Student: The target is a cupin domain-containing protein from a Chloroflexota bacterium, and the binder is a nanobody.
Target sequence: MTGSNERLETSAWINPRQIAAAANVNGAVWSLTSSDLNMNVVVISADTPIQRHLNREVDVVVIAVAGEGIVLVDEDEYRLNPQEVLVIPVGAWRSVRPAGTSFSYMTIHRRRAGLWPTRKQ
Starting nanobody sequence: QVQLQESGGGLVQPGGSLRLSCAASGSTFSNSFVGWYRQVPGKERELVATINSGGVTDFADSARGRFTISRGNAKNTVYLQMNNLKPEDTAVYYCWSVLNPESDGGTWGQGTQVTVSS

The two are predicted to dock like this:
Amino acid sequence: MTGSNERLETSAWINPRQIAAAANVNGAVWSLTSSDLNMNVVVISADTPIQRHLNREVDVVVIAVAGEGIVLVDEDEYRLNPQEVLVIPVGAWRSVRPAGTSFSYMTIHRRRAGLWPTRKQ
Amino acid sequence: QVQLQESGGGLVQPGGSLRLSCAASGSTFSNSFVGWYRQVPGKERELVATINSGGVTDFADSARGRFTISRGNAKNTVYLQMNNLKPEDTAVYYCWSVLNPESDGGTWGQGTQVTVSS
Repeated sequence: MTGSNERLETSAWINPRQIAAAANVNGAVWSLTSSDLNMNVVVISADTPIQRHLNREVDVVVIAVAGEGIVLVDEDEYRLNPQEVLVIPVGAWRSVRPAGTSFSYMTIHRRRAGLWPTRKQ
Repeated sequence: QVQLQESGGGLVQPGGSLRLSCAASGSTFSNSFVGWYRQVPGKERELVATINSGGVTDFADSARGRFTISRGNAKNTVYLQMNNLKPEDTAVYYCWSVLNPESDGGTWGQGTQVTVSS
């Protein structure tokens, strides 16, 4: 595994659908952090939606993996099916919930200081 | 709304060990992305270790090989085991938790002091 401030030393090769299907908990069930990237595979159920929140640092790529998800971005609603991609711009309010019983997706963005804070000076 | 309480800090000699605990109340902690941060006065908080809901861990270089992080989901608690402590590990240690790590939000605990001194 890579450290928070280091470049990747080896390739990472994953199947997000397989990871999500094997999970026995919700939340970010797989994560990768490097000097350039943050990635997560996230599993949610109707009981554990992602509440309305912001990201003031980065645009976020959302890739639907399994199930159907409803993503709110500010006042707009997007219904995502597997293989569909939504890019959420920095500064937008967002929330995520399953349309059915569960939804899994992957997030990808450049390294954010908020999770791995560094001095901006 | 979740609240976090750190415990387990104290004074220890170089080479010693401490185990920090981060206990959550108010919501299910097993689904959370949890991080331990530390802060030396006059400096910004720095990440020490993280654990996601799936048990995947990551460490700052300064902690790798000496610290471990684990979850006790039945006790709604995350642990940081710190071994072979050095004076430069002296800091206030904070727990941070969020459901979705891409969020700006999340909850911080109030911190626990760790002092490594001979």
Residues are numbered sequentially along each chain. All structures and binding effects here are computed, read from a structure prediction model's scoring of the interface, and none is measured. The first mutant carries two replacements, V56D in CDR2 and E102D in CDR3. Do they favour binding or disfavour it?

Tutor: The prediction is that together they favour it, so both are carried into the working design. V56 makes only slight contact with the target's M1, V29, W30 and S31, whereas D56 hydrogen-bonds to the backbone of S31. E102 bonds to H53 and pairs with R94. The shorter D102 gives those up, and its side chain instead hydrogen-bonds to the target's N40, T107 and H109. Perhaps an acid of that length suits this polar pocket better, but the two replacements arrive together, so neither can take the credit.

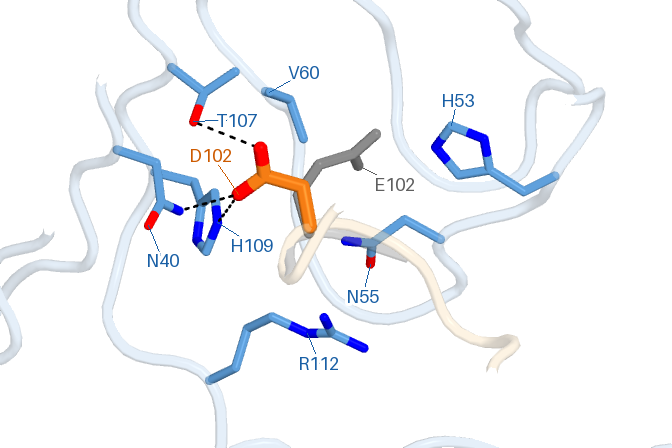
Close-up of E102D, with the old side chain in gray, the new one in orange and target residues N40, H53, N55, V60, T107, H109 and R112 in blue. Each close-up shows one of several predicted models, with close polar atoms joined by dashes; the text goes by what most predictions agree on, which may be fewer bonds.

Student: Next is S53F, also in CDR2. I'd welcome your opinion on whether it pushes the affinity of the binder up or down.

Tutor: Down, and by a large margin, according to the prediction; the working design keeps S53. That small serine hydrogen-bonds to the backbone of the target's N26 and A28, and its own backbone pairs with A28's. With F53 the model finds no placement it trusts, so there are no new contacts to read. A likely reason is that phenylalanine is bulky and cannot replace the serine's hydrogen bonds.

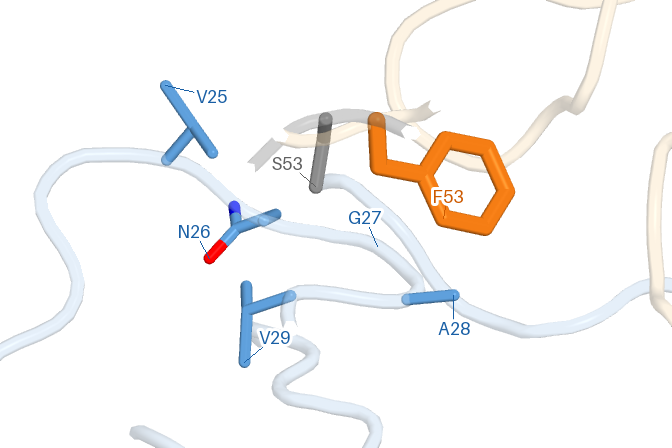
Close-up of S53F, with target residues V25, N26, G27, A28 and V29.

Student: Hypothetically, would D58E, near the end of CDR2, make this binder worse at binding the target or better?

Tutor: Neither better nor worse, by prediction, so the working design stays as it is. D58 sits lightly against the target's S4 and T33. E58 keeps the negative charge, reaches a little further and packs against T33. Elsewhere, the binder's R64 loses its salt bridge with the target's E6. The small gain and the loss may roughly cancel.

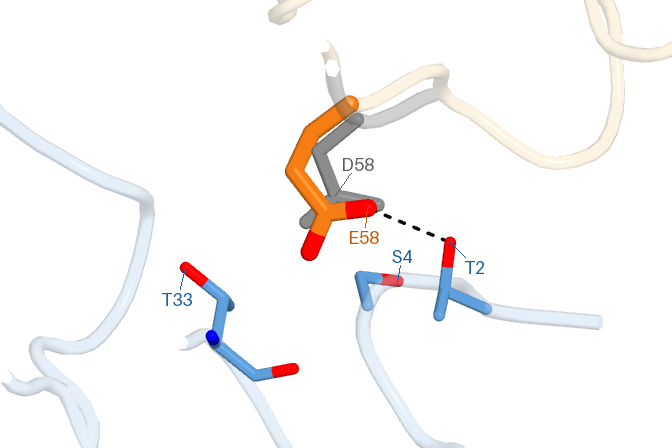
Close-up of D58E, with target residues T2, S4 and T33.

Student: Evaluate how N52D, in CDR2, affects this binder compared with the working design.

Tutor: It probably underperforms it by a wide margin, and N52 stays. The asparagine side chain hydrogen-bonds to A28's backbone and to S31 on the target, and it packs against A28 as well. D52 is almost the same size, yet the model no longer settles on a reliable pose. Size can hardly be the problem, so the suspect is the exchange of a neutral amide for a negative charge.

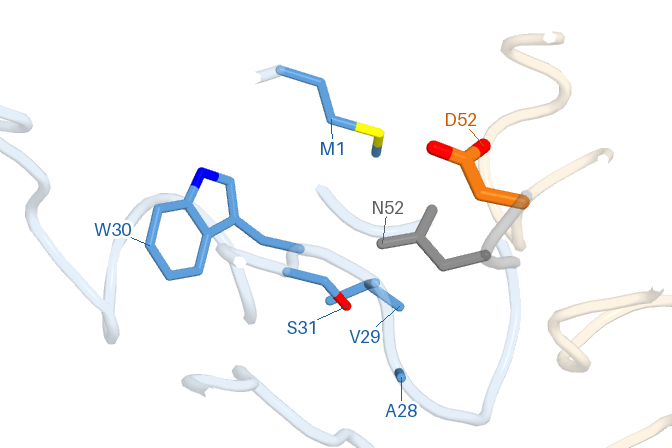
Close-up of N52D, with target residues M1, A28, V29, W30 and S31.

Student: Now a mutant with two replacements in CDR3, N100F and D102T. Do they favour binding or disfavour it?

Tutor: They are predicted to disfavour it strongly, and neither is kept. In the working design N100 packs against the target's I50, while D102 holds the hydrogen bonds to N40, T107 and H109. With both changed, the predicted pose is too uncertain to interpret. F100 adds aromatic bulk and T102 removes a charge, but this mutant cannot say which one does the harm.

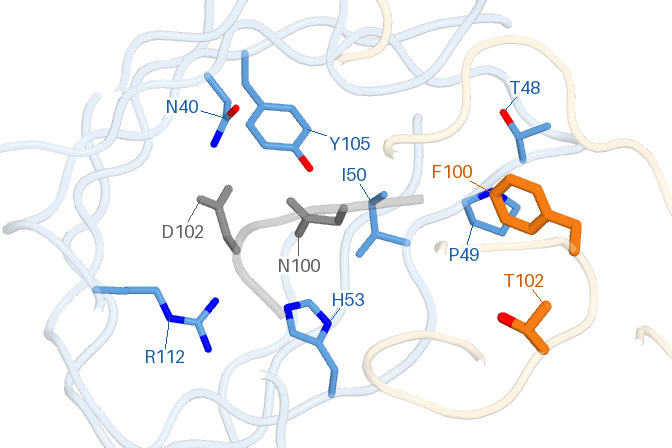
Close-up of N100F and D102T, the mutant laid onto the earlier design's pose, with target residues N40, T48, P49, I50, H53, Y105 and R112.

Student: Back to position 52, this time with N52T. Does it push the affinity up or down?

Tutor: Down, the model predicts, though this is a plain loss and not a collapse. N52 remains in the working design. T52 still makes a hydrogen bond, now to the backbone of the target's V29, and it packs against V29, W30 and S31. What disappears is the asparagine's link to both A28 and S31. D56 also loses its bond to S31's backbone, and R64 its salt bridge with E6. Threonine is polar but lacks the amide, which may be why it is only a partial substitute.

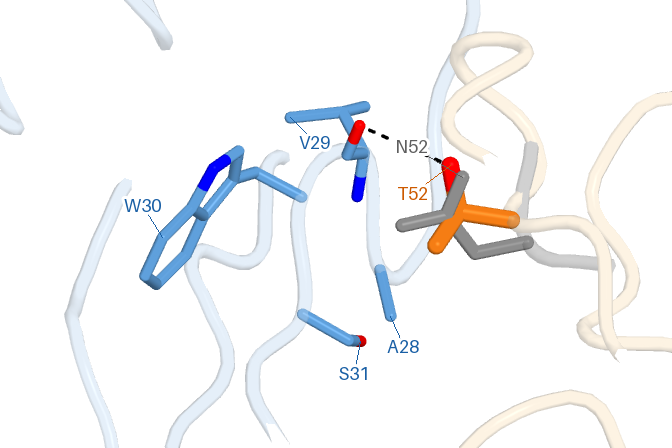
Close-up of N52T, with target residues A28, V29, W30 and S31.

Student: Hypothetically, would G54I, at the tip of CDR2, make the binder worse or better?

Tutor: Much worse, by prediction, so the glycine stays. G54 lies close to the target's A28 and V29 but makes only light contact with them. Once isoleucine is there, no dependable pose emerges. The probable reason is bulk: a glycine has no side chain, and there may be little room for one.

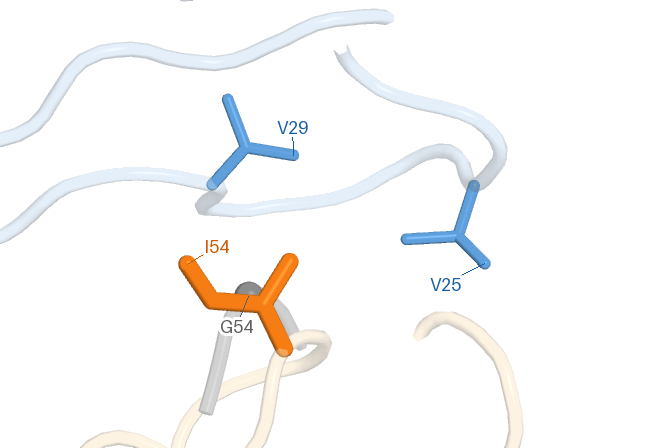
Close-up of G54I, with target residues V25 and V29.

Student: Evaluate D102Y, in CDR3, against the working design.

Tutor: It probably falls far short of it, and D102 is retained. The aspartate's side chain hydrogen-bonds to N40, T107 and H109 on the target, and its backbone bonds to N55. Tyrosine is much larger and carries no charge, so it is a poor stand-in for a compact acid in polar surroundings. That is an inference, since the model gives no trustworthy pose for Y102.

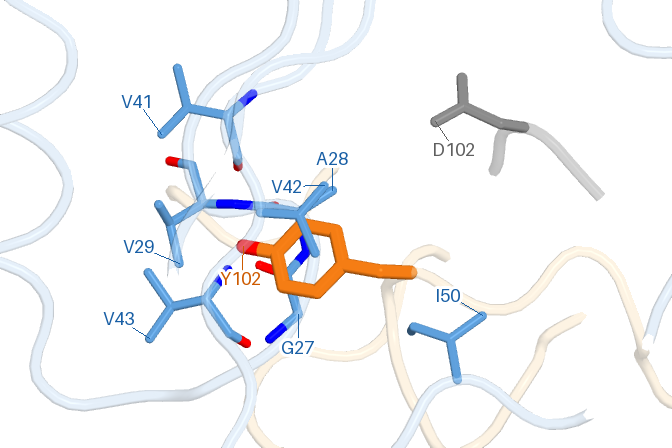
Close-up of D102Y, the mutant laid onto the earlier design's pose, with target residues G27, A28, V29, V41, V42, V43 and I50.

Student: Position 52 again, with N52E. Does it favour binding or disfavour it?

Tutor: The prediction is that it disfavours it, heavily, and the working design does not change. Like D52, E52 puts a negative charge where the neutral asparagine bonds to A28's backbone and S31, and again the binder's placement becomes unreliable. Two acids of different length fare equally badly, which fits the idea that charge is unwelcome here.

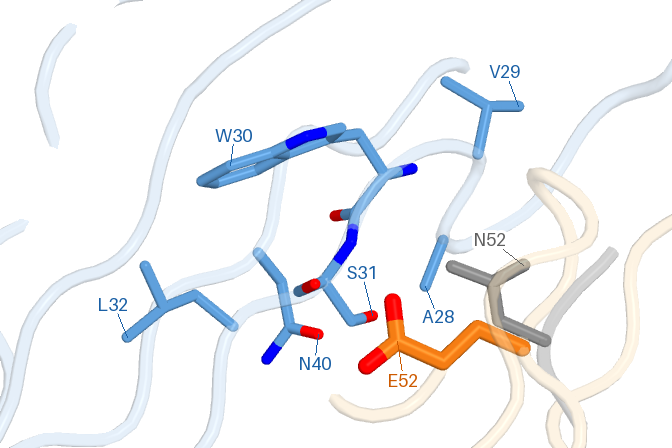
Close-up of N52E, the mutant laid onto the earlier design's pose, with target residues A28, V29, W30, S31, L32 and N40.

Student: I'd welcome your opinion on N100V, in CDR3. Up or down?

Tutor: Up, by prediction, so V100 joins the working design. N100 is a polar side chain resting against the target's greasy I50. V100 packs against both I50 and V42, a better match of like with like. Nearby, P101 now packs against N40 and D104 against R56. There is a price: D102 loses its side-chain bonds to N40 and T107, and R64 its salt bridge with E6. The added nonpolar contact may outweigh those losses.

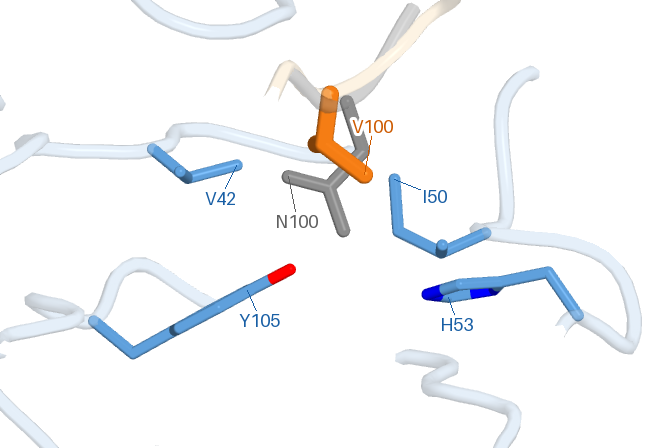
Close-up of N100V, with target residues V42, I50, H53 and Y105.

Student: Hypothetically, would G54F make this binder worse at binding the target or better?

Tutor: Far worse, the model expects, and G54 is kept. The glycine only grazes the target's V25, A28 and V29. Phenylalanine, like isoleucine before it, leaves the model without a credible pose. Bulk remains the simplest explanation, because the two side chains differ in shape but are both large.

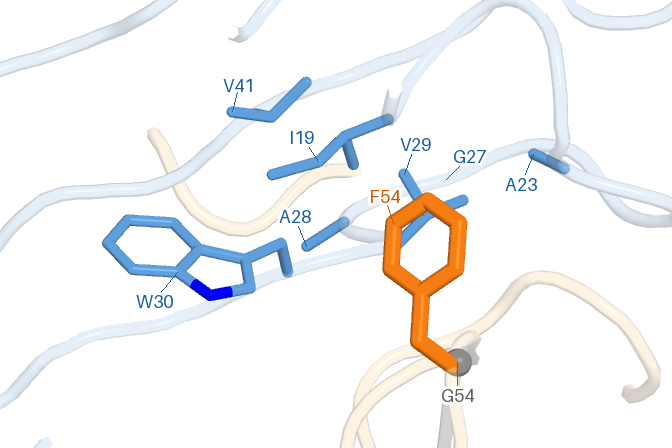
Close-up of G54F, the mutant laid onto the earlier design's pose, with target residues I19, A23, G27, A28, V29, W30 and V41.

Student: Evaluate V100L, a modest change in CDR3, against the working design.

Tutor: It probably underperforms it by a long way, and V100 stays. The contacts do not explain this: L100 packs against the same V42 and I50 as the valine does. Leucine is slightly larger and differently branched, so the fit may be tight, but nothing in the listed contacts confirms that.

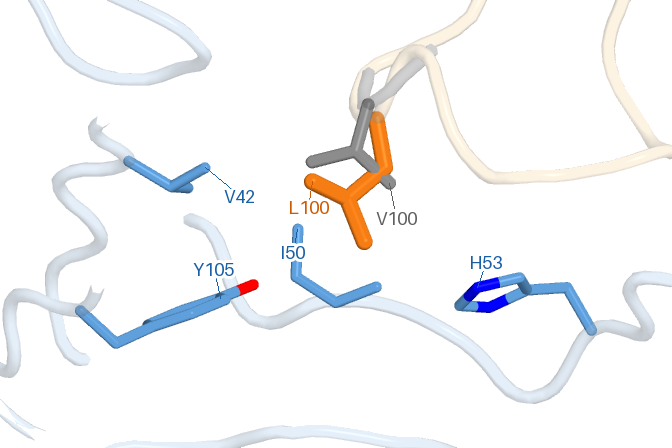
Close-up of V100L, with target residues V42, I50, H53 and Y105.

Student: The next mutant pairs S53V in CDR2 with D104E in CDR3. Do they favour binding or disfavour it?

Tutor: They disfavour it strongly, according to the prediction, and both are dropped. V53 packs against the target's V25, G27, A28 and V29, but the serine's hydrogen bonds to N26 and A28 are gone. E104 keeps its contacts with L54, N55 and R56, including the salt bridge with R56, but loses the one with R112. Either loss could matter, and this mutant does not separate them.

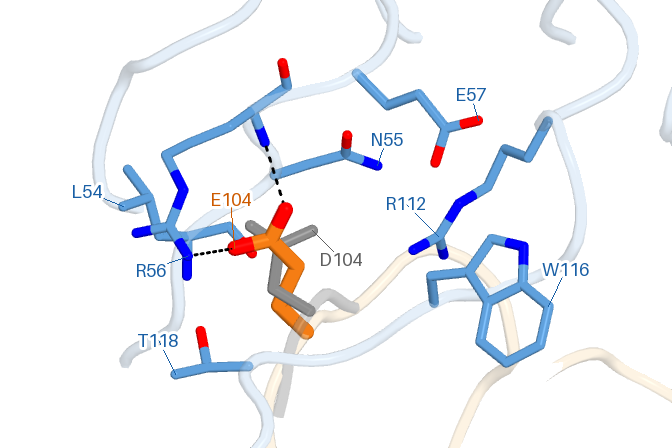
Close-up of D104E, with target residues L54, N55, R56, E57, R112, W116 and T118.

Student: Does N52F push the affinity up or down?

Tutor: Sharply down, by prediction, so N52 survives again. Phenylalanine can't make the side-chain hydrogen bonds that N52 forms with A28's backbone and S31, and it is far bulkier. The model offers no firm pose, so which of those matters more stays open.

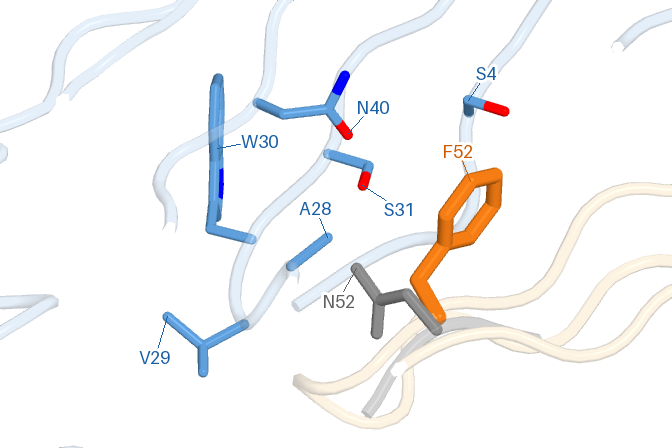
Close-up of N52F, the mutant laid onto the earlier design's pose, with target residues S4, A28, V29, W30, S31 and N40.

Student: Here is another pair, N31F in CDR1 with S53T in CDR2. Hypothetically, is the binder worse or better?

Tutor: Much worse, the model predicts, and the working design keeps N31 and S53. N31 hydrogen-bonds to the backbone of the target's N26 and packs against it, while F31 merely brushes A28. T53 bonds to S31 and packs against V29 and W30, in place of the serine's bonds to N26 and A28. The whole binder shifts, and N52 loses its hold on A28. Losing polar contacts in two places may be the cause, but the shares cannot be divided here.

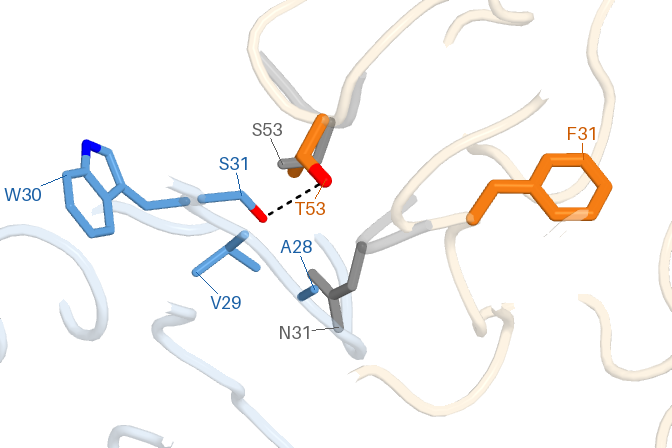
Close-up of N31F and S53T, the old binder laid onto the new pose, with target residues A28, V29, W30 and S31.

Student: Then evaluate N31F by itself against the working design.

Tutor: It probably does far worse than the working design, so N31 stays. This replacement is therefore enough to do great damage without S53T, whose own effect remains unknown. The aromatic ring cannot supply the asparagine side chain's hydrogen bond to N26, which is a plausible reason. No confident placement is available to check it.

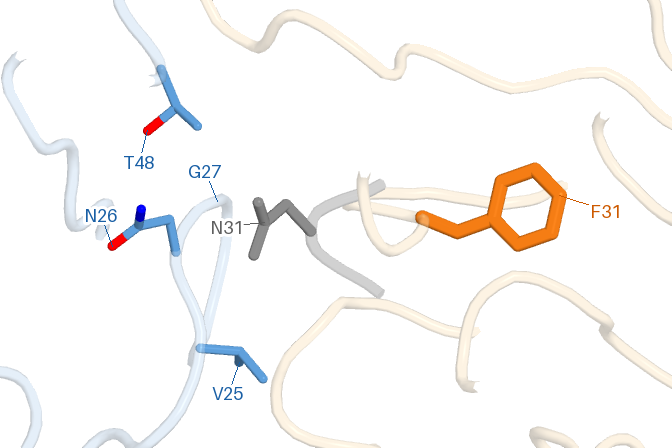
Close-up of N31F, the mutant laid onto the earlier design's pose, with target residues V25, N26, G27 and T48.

Student: What about S30N in CDR1 together with N52F in CDR2? Do they favour binding or disfavour it?

Tutor: Disfavour it, and heavily, by prediction; neither is adopted. S30 only lightly touches the target's V25, while N52 carries the bonds to A28 and S31. N52F was already predicted to be very damaging alone, so it may account for this result. S30N is not isolated, and with no reliable pose its contribution can't be judged.

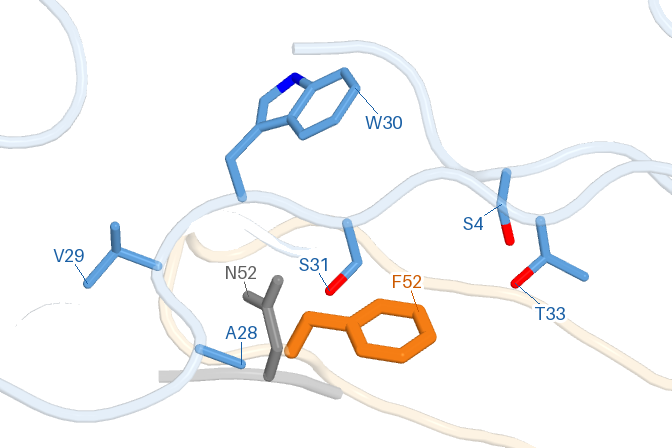
Close-up of N52F, the mutant laid onto the earlier design's pose, with target residues S4, A28, V29, W30, S31 and T33.

Student: And D56R, in CDR2: up or down?

Tutor: Far down, the model predicts, and D56 stays. The contacts offer no explanation. R56 still hydrogen-bonds to the backbone of S31 and even packs against that residue. The replacement does reverse the charge and lengthen the side chain, but whether either causes the drop is unclear.

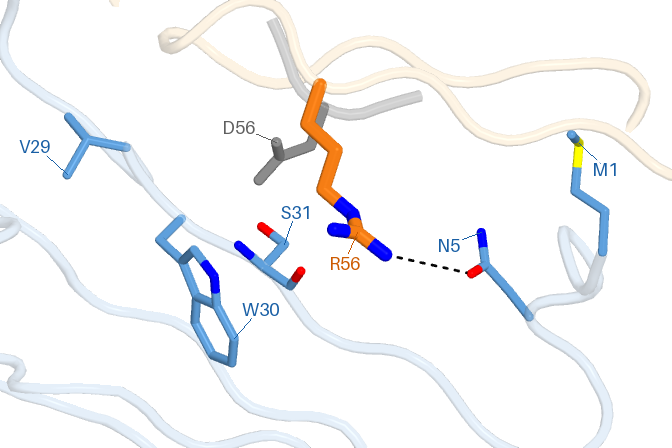
Close-up of D56R, with target residues M1, N5, V29, W30 and S31.

Student: Which design ends up best?

Tutor: The one with V56D, E102D and N100V, predicted to bind far better than the starting nanobody, through an interface modelled with moderate confidence.
Best design sequence: QVQLQESGGGLVQPGGSLRLSCAASGSTFSNSFVGWYRQVPGKERELVATINSGGDTDFADSARGRFTISRGNAKNTVYLQMNNLKPEDTAVYYCWSVLVPDSDGGTWGQGTQVTVSS

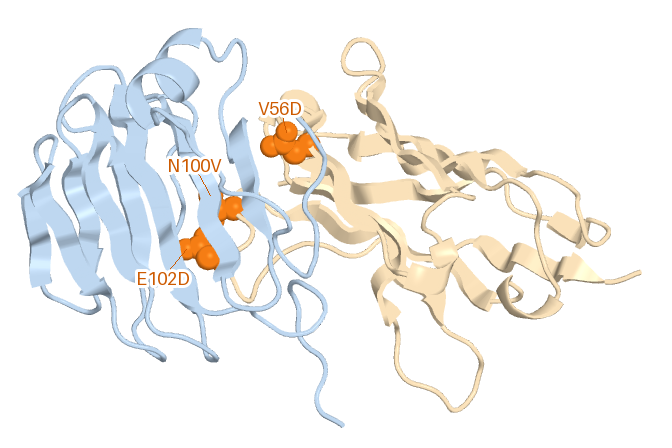
The whole complex of the best design, with the target in pale blue, the binder in pale orange and the side chains that differ from the start as orange spheres.

Student: So what does this target want from a binder?

Tutor: The predictions favour small, neutral, polar side chains facing the target's 26 to 31 stretch. N31 holds N26, and N52 holds A28 and S31. Every replacement tried at 52 is predicted to lose, with threonine the least harmful and the acids and phenylalanine far worse. S53 belongs to the same group: phenylalanine fails there alone, while valine and threonine were tried only alongside other changes. G54 should stay bare, as both large side chains fail.

At 56, aspartate is favoured over arginine, though its gain over valine came together with E102D. At 58, aspartate and glutamate look interchangeable.

In CDR3, position 100 wants a compact nonpolar side chain against V42 and I50. Valine beats asparagine, yet leucine fails for reasons the contacts don't show. At 102 a short acid is favoured and tyrosine should be avoided; threonine was tried only with N100F. D104 is worth keeping for its salt bridges with R56 and R112, although D104E was never tested alone.

Above all, the predictions warn against putting bulk into CDR2 or giving up its hydrogen bonds for greasy contact.